# Mutational analysis of a nanobody designed against Death-on-curing protein

Target, Death-on-curing protein: MTDDVAYPSVELILDLHEQIVDEGDATEPGVRSEDAIESAVQYVSEGYFGEVPQTLHEKAVHLMRLLVADHPFVDGNKRTALRTVVVFYMLNGRTFDYGDEIRALLHRFATDEAAVDTETAVIYFRACARRN

Starting binder, a 122-residue nanobody (VHH): EVQLVESGGGLVQPGGSLTLSCAASGFDVRFNPMAWYRQAPGKKRELVAGIASPGITKYMDSVKGRFTISRDNAKNSVYLQMNSLRAEDTAVYYCARLRYVSSGGDYYFASWGQGTLVTVSS

Structure prediction before any mutation:
Amino acid sequence: MTDDVAYPSVELILDLHEQIVDEGDATEPGVRSEDAIESAVQYVSEGYFGEVPQTLHEKAVHLMRLLVADHPFVDGNKRTALRTVVVFYMLNGRTFDYGDEIRALLHRFATDEAAVDTETAVIYFRACARRN
Amino acid sequence: EVQLVESGGGLVQPGGSLTLSCAASGFDVRFNPMAWYRQAPGKKRELVAGIASPGITKYMDSVKGRFTISRDNAKNSVYLQMNSLRAEDTAVYYCARLRYVSSGGDYYFASWGQGTLVTVSS
């Protein structure tokens, strides 16, 4: 059941960012590091050194965390990360019905990543990710 | 071109310390998994320590608590601090850049340096 997880491609994430830049007044375009995007997708899909997020929800939390904390874009990192996770759940048969708490979580990933309790974030994502 | 240049090996007494350095060029160490491997004479090359974004480190059991892998993104370099050295730590130490095959699962390609010799003399 969980062994067939679908992942967004680097190209898809780049496209989502371009959409965000086009939609936002005063959102600065630009990719700071495509390698950071590739690393995030690689980590959640295959992992490093035998360490890989195990569940769909763990993968989603780490995907959001890395796309915010590693700052792959000049601007729009939080919005791109959120939209990427929405798409990640959609690719895996779920609707991500997050509440206002997601804004605080994105802010914490951007400003104090090490202080975020990953287990608590996973519980929140699981509660918000409804099966279609 | 990917290049990895190790340095810092030498002769040290048991209980001593060494710091190995790996200067990388041709890629950014911040977003590439990096590792130290070692190979003693007649033995297979074995993973000693690894480092990857986002803050992932891995150590073989026999070096945990004694060795520390780190990186300096501004200098594009990776380090291995080796403390409480033992005779069994004697080996050629190699810095490696690892790449995963995304389509094929867990396979790795490695780019290697030339190695630096660490001798722990009892």

The target site combines a helical surface, including Asp35, Ala36, Gln42, Tyr43, Arg65, Leu66 and Asp70, with a loop carrying the aromatic pair Tyr48 and Phe49. All three of the nanobody's complementarity-determining regions (CDRs) reach it. Numbering is sequential along each chain and follows no antibody scheme, and all mutations are in the binder. Nothing here is measured: every structure and every effect on binding is a model's prediction.

Each trial is compared with the baseline, the best design up to that point.

## Trial 1: Phe31Leu and Gly50Arg

Together, Phe31Leu and Gly50Arg are predicted to impair binding severely. In the baseline, Phe31 of CDR1 lies against target Asp35, Ala36 and Asp70, while Gly50 of CDR2 grazes target Phe49. The variant cannot be placed reliably, so lost ring contact and crowding by arginine are only possible causes. Neither mutation is kept.

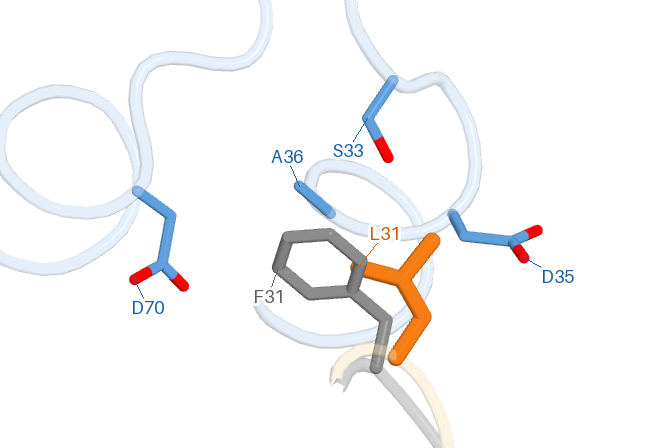
Phe31Leu, overlaid on the earlier design's pose near target Asp35, Ala36 and Asp70, with the old side chain gray, the new one orange and target residues blue. The close-ups each come from a single predicted structure, whose polar contacts are dashed; only those that persist from model to model count as bonds in the text.

## Trial 2: Ser53Thr, Gly55Asp and Tyr100Pro

Ser53Thr, Gly55Asp and Tyr100Pro leave predicted binding about the same. In CDR2, Thr53 makes only light contact, as serine does, and Asp55 gains a salt bridge to target Arg65. In CDR3, Pro100 keeps tyrosine's contact with target Gln42 but loses its packing against target Tyr48. Binder Tyr108 takes over its hydrogen bond to the backbone of target Phe49. Gains and losses may cancel, and the baseline stands.

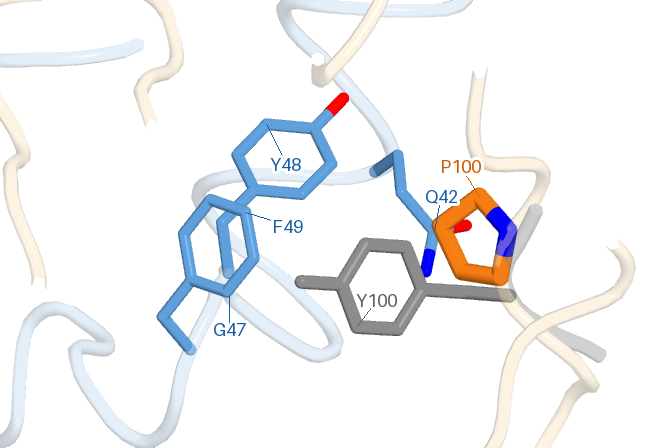
Tyr100Pro with target Gln42, Tyr48 and Phe49.

## Trial 3: Phe31Leu and Ile56Phe

Pairing Phe31Leu with Ile56Phe is predicted to impair binding. Ile56 of CDR2 normally nestles among target Tyr43, Tyr48, Phe49 and Glu51. A rigid ring may fit poorly there, and leucine may cover less of the helical surface than Phe31, but the variant's contacts are uncertain. Both mutations are dropped.

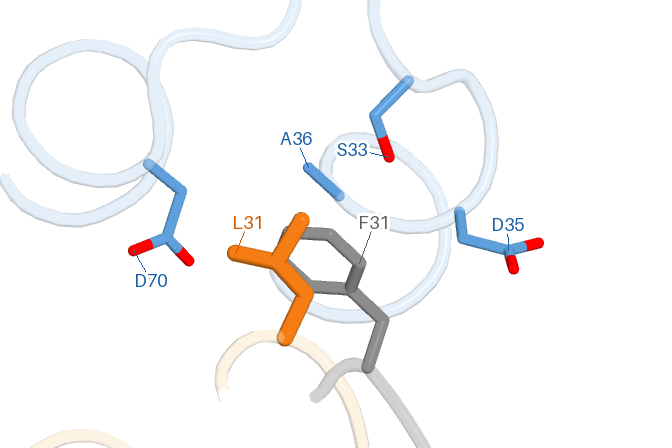
Phe31Leu with target Ser33, Asp35, Ala36 and Asp70.

## Trial 4: Arg30Ile and Ala52Ser

Predicted binding is impaired by Arg30Ile with Ala52Ser. In the baseline, Arg30 of CDR1 brushes target Ala69 and Asp70, and Ala52 of CDR2 rests on target Tyr48 and Phe49. Removing a positive charge near aspartate could be costly, as could placing a hydroxyl against aromatic rings. No dependable complex emerges to test either idea, and the pair is discarded.

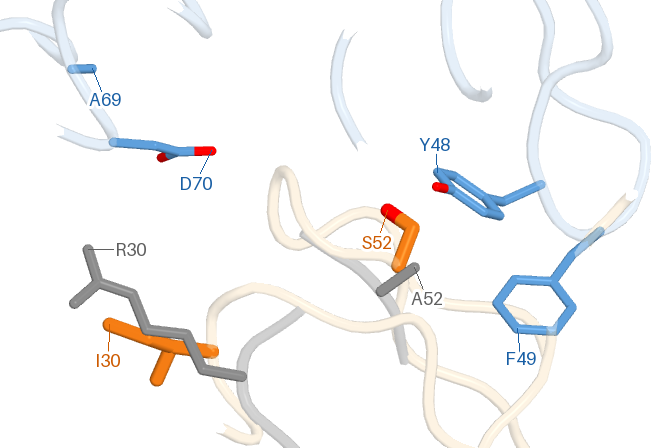
Ala52Ser and Arg30Ile with target Tyr48, Phe49, Ala69 and Asp70.

## Trial 5: Asp28Thr, Pro54Phe and Tyr100Pro

The combination of Asp28Thr, Pro54Phe and Tyr100Pro is expected to impair binding and is not kept. Asp28 of CDR1 has no stable target contact, whereas Pro54 of CDR2 sits against target Tyr43 and Arg65, and Tyr100 engages the aromatic loop. With the variant's placement unresolved, the loss cannot be assigned to one mutation.

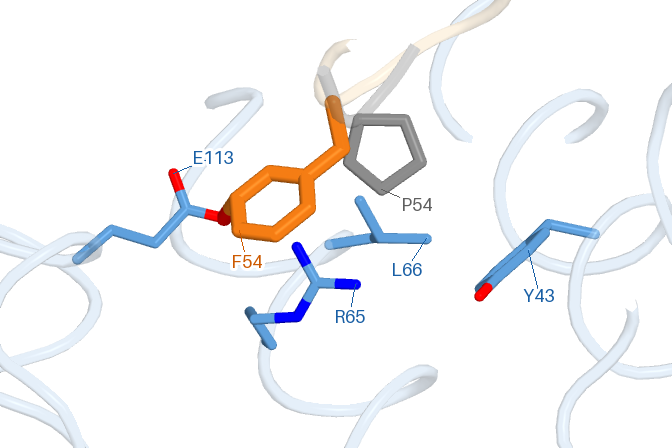
Pro54Phe with target Tyr43, Arg65, Leu66 and Glu113.

## Trial 6: Pro33Leu and Gly50Tyr

Pro33Leu and Gly50Tyr are jointly predicted to impair binding. Pro33 of CDR1 lies on target Tyr48 and Phe49, with binder Gly50 also near the latter. Larger side chains may crowd this loop, although the model finds no reliable arrangement to show it. The baseline is unchanged.

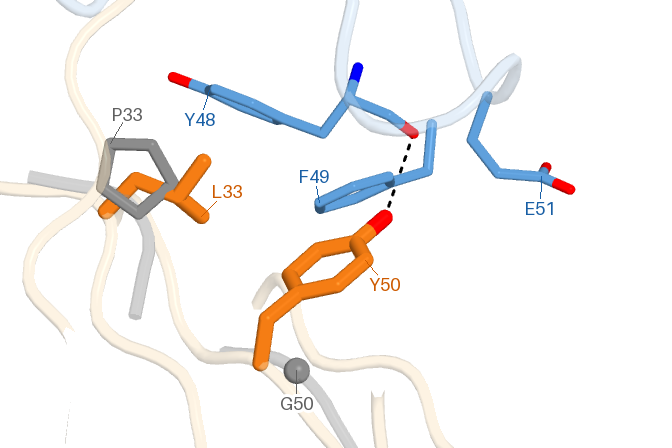
Pro33Leu and Gly50Tyr with target Tyr48, Phe49 and Glu51.

## Trial 7: Leu98Trp

Leu98Trp alone is predicted to impair binding. Leu98 of CDR3 makes a hydrophobic contact with target Phe49. The new contacts cannot be established, but tryptophan's double ring plausibly exceeds the available space. Leucine stays.

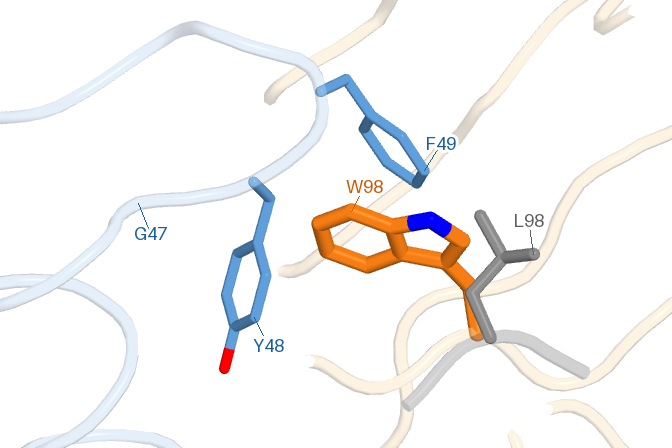
Leu98Trp with target Gly47, Tyr48 and Phe49.

## Trial 8: Ser53Thr and Ser103Gly

Together, Ser53Thr and Ser103Gly are predicted to improve binding greatly. Ser53 lightly touches target Ser39 and Tyr48, while Thr53 makes similarly faint contacts with target Tyr48, Leu66 and Asp70. Position 103 in CDR3 has no persistent contact before or after.

These contacts do not explain so large a gain. Threonine's methyl group may refine the fit, or glycine may let CDR3 relax, but neither mutation is tested alone, and Ser53Thr also occurs in the neutral trial 2. Both enter the baseline.

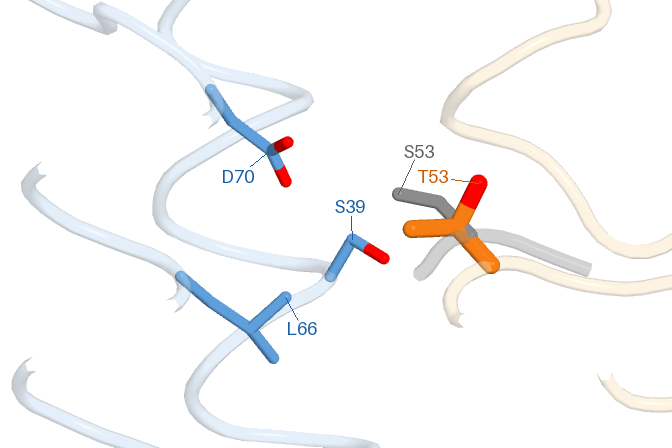
Ser53Thr with target Ser39, Leu66 and Asp70.

## Trial 9: Ile51Phe, Ala52Met and Ile56Phe

Ile51Phe, Ala52Met and Ile56Phe are expected to impair binding sharply. All three enlarge CDR2 side chains beside target Phe49, which Ile51 skims and Ala52 and Ile56 press against. Overfilling is a reasonable inference, though the variant has no trustworthy bound structure. None is retained.

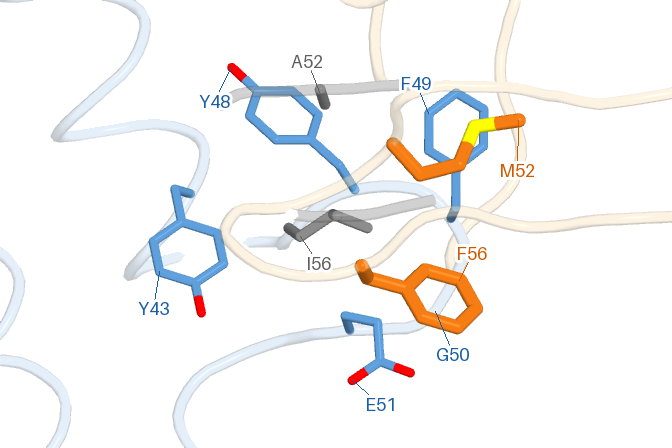
Ile56Phe and Ala52Met, overlaid on the earlier design's pose, with target Tyr43, Tyr48, Phe49 and Glu51.

## Trial 10: Phe31Thr, Thr53Leu and Gly105Thr

With Phe31Thr, Thr53Leu and Gly105Thr, predicted binding is greatly impaired. The set removes the ring covering target Asp35, Ala36 and Asp70, enlarges a side chain near target Leu66, and alters a CDR3 glycine with no lasting contact. The resulting interface is uncertain. Every variant lacking Phe31 fares worse, which suggests that the ring matters, although each carries other mutations. The baseline holds.

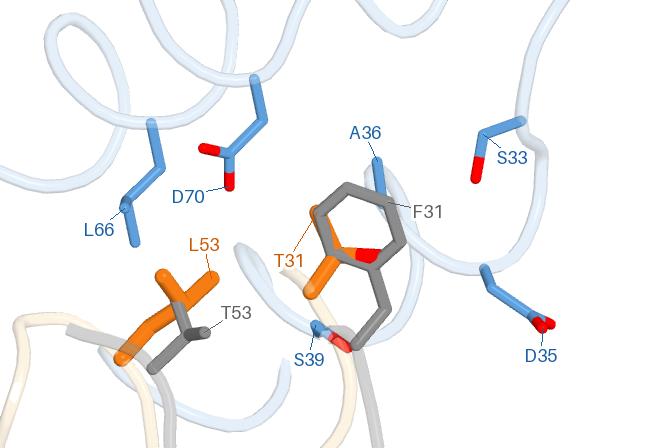
Phe31Thr and Thr53Leu with target Asp35, Ala36, Leu66 and Asp70.

## Trial 11: Pro54Leu and Leu98Tyr

Pro54Leu with Leu98Tyr is predicted to impair binding severely. Each new residue keeps its predecessor's partners: target Tyr43, Arg65 and Leu66 for Leu54, and target Phe49 for Tyr98. Elsewhere, binder Phe31 gains contact with target Ser33, but Ile56 loses its packing against target Tyr48 and Phe49, as does Tyr100 against target Tyr48. The added bulk may loosen the hold on the aromatic loop. Both mutations are dropped.

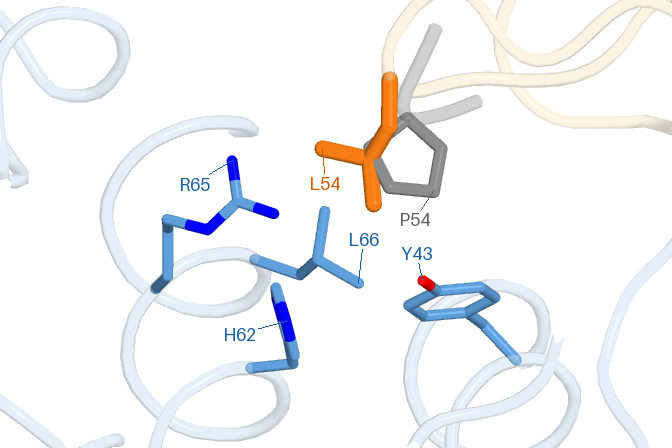
Pro54Leu with target Tyr43, His62, Arg65 and Leu66.

## Trial 12: Asn32Phe

The single mutation Asn32Phe is predicted to improve binding. Asn32 of CDR1 only grazes target Asp35, whereas phenylalanine settles against it. The broader contact, presumably with the aspartate's carbon atoms, appears to outweigh the loss of a baseline salt bridge between binder Arg30 and target Asp70. Phe32 is carried forward.

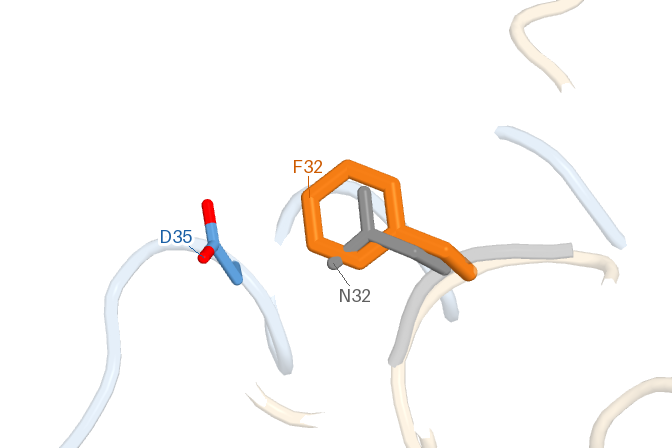
Asn32Phe with target Asp35.

## Trial 13: Pro54Phe

On its own, Pro54Phe is predicted to impair binding greatly. Pro54 meets target Tyr43 and Leu66 in this baseline, and phenylalanine keeps both while adding target Arg65, so the contacts do not account for the loss. Proline's compact ring and constrained backbone may hold CDR2 in a suitable shape. Proline stays.

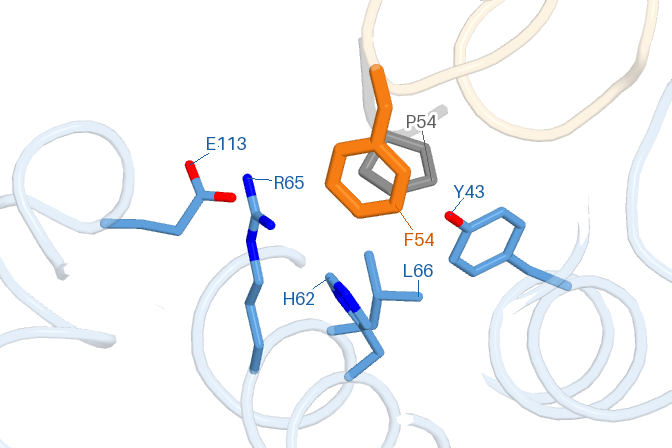
Pro54Phe with target Tyr43, His62, Arg65, Leu66 and Glu113.

## Trial 14: Pro54Phe, Arg99Lys and Asp106Asn

Combining Pro54Phe, Arg99Lys and Asp106Asn strongly impairs predicted binding. Phe54 again adds target Arg65, and binder Thr53 now presses on target Tyr43 and Tyr48. In CDR3, Lys99 gains a marginal contact with target Glu38, while position 106 still has no stable partner. Given trial 13, Pro54Phe is the likeliest cause. The set is discarded.

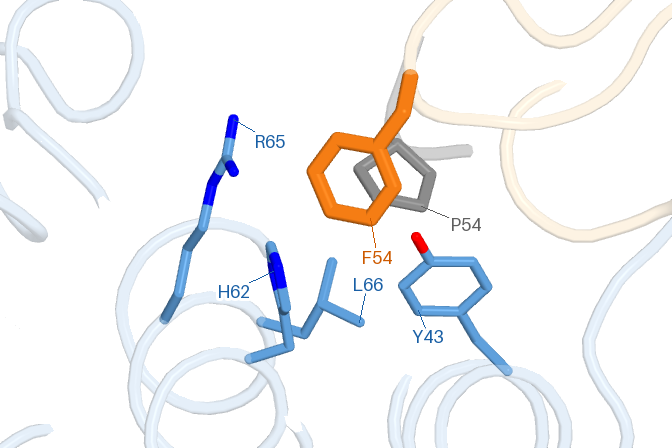
Pro54Phe with target Tyr43, His62, Arg65 and Leu66.

## Trial 15: Tyr100Pro, Asp106Asn and Phe109Thr

Tyr100Pro, Asp106Asn and Phe109Thr, all in CDR3, are predicted to improve binding. Pro100 retains tyrosine's contact with target Tyr48 and adds target Gln42. As in trial 2, the hydrogen bond to the backbone of target Phe49 passes to binder Tyr108. Asn106 newly brushes target Gly50, and position 109 has no consistent contact in either form.

CDR3 may sit better as a whole. Tyr100Pro also appears in neutral and unfavorable combinations, so it cannot take sole credit. All three mutations are kept.

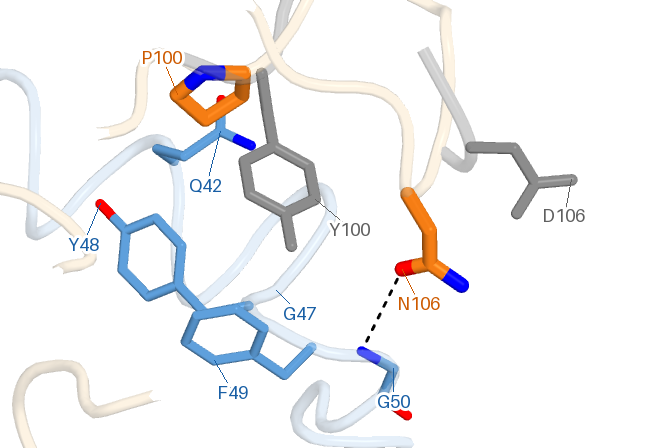
Tyr100Pro and Asp106Asn with target Gln42, Tyr48, Phe49 and Gly50.

## Final design

The best design comes from trial 15: EVQLVESGGGLVQPGGSLTLSCAASGFDVRFFPMAWYRQAPGKKRELVAGIATPGITKYMDSVKGRFTISRDNAKNSVYLQMNSLRAEDTAVYYCARLRPVSGGGNYYTASWGQGTLVTVSS

It carries Asn32Phe, Ser53Thr, Tyr100Pro, Ser103Gly, Asp106Asn and Phe109Thr, which together are predicted to improve binding greatly over the start. Its interface is modelled with confidence and again includes the salt bridge from binder Arg30 to target Asp70.

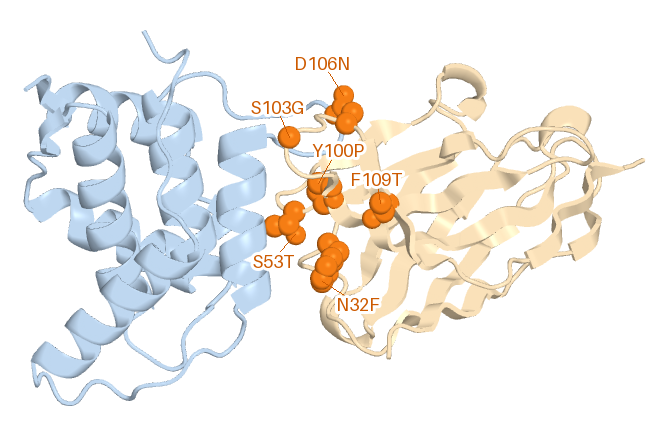
The final complex, with the target pale blue, the binder pale orange and side chains that differ from the start as orange spheres.

## What this target wants from a binder

The predictions favor compact, nonpolar side chains around target Tyr48 and Phe49, supplied by binder Pro33, Ala52, Ile56 and Leu98, with further packing from Lys58. They also favor a hydrogen bond to that loop's backbone, which binder Tyr108 can provide when position 100 is proline.

On the helical surface, they favor aromatic rings at binder positions 31 and 32 beside target Asp35, proline at 54 against target Tyr43 and Leu66, and possibly arginine at 30 opposite target Asp70. Binder Thr53 with Gly103, and Pro100 with Asn106 and Thr109, are supported only as groups.

The changes to avoid are larger residues at binder positions 54 and 98 and, on evidence from combinations only, extra bulk at 33, 50, 51, 52 or 56 and loss of the ring at 31. Additional contacts do not by themselves improve predicted binding, and a close fit around the aromatic loop appears to matter more.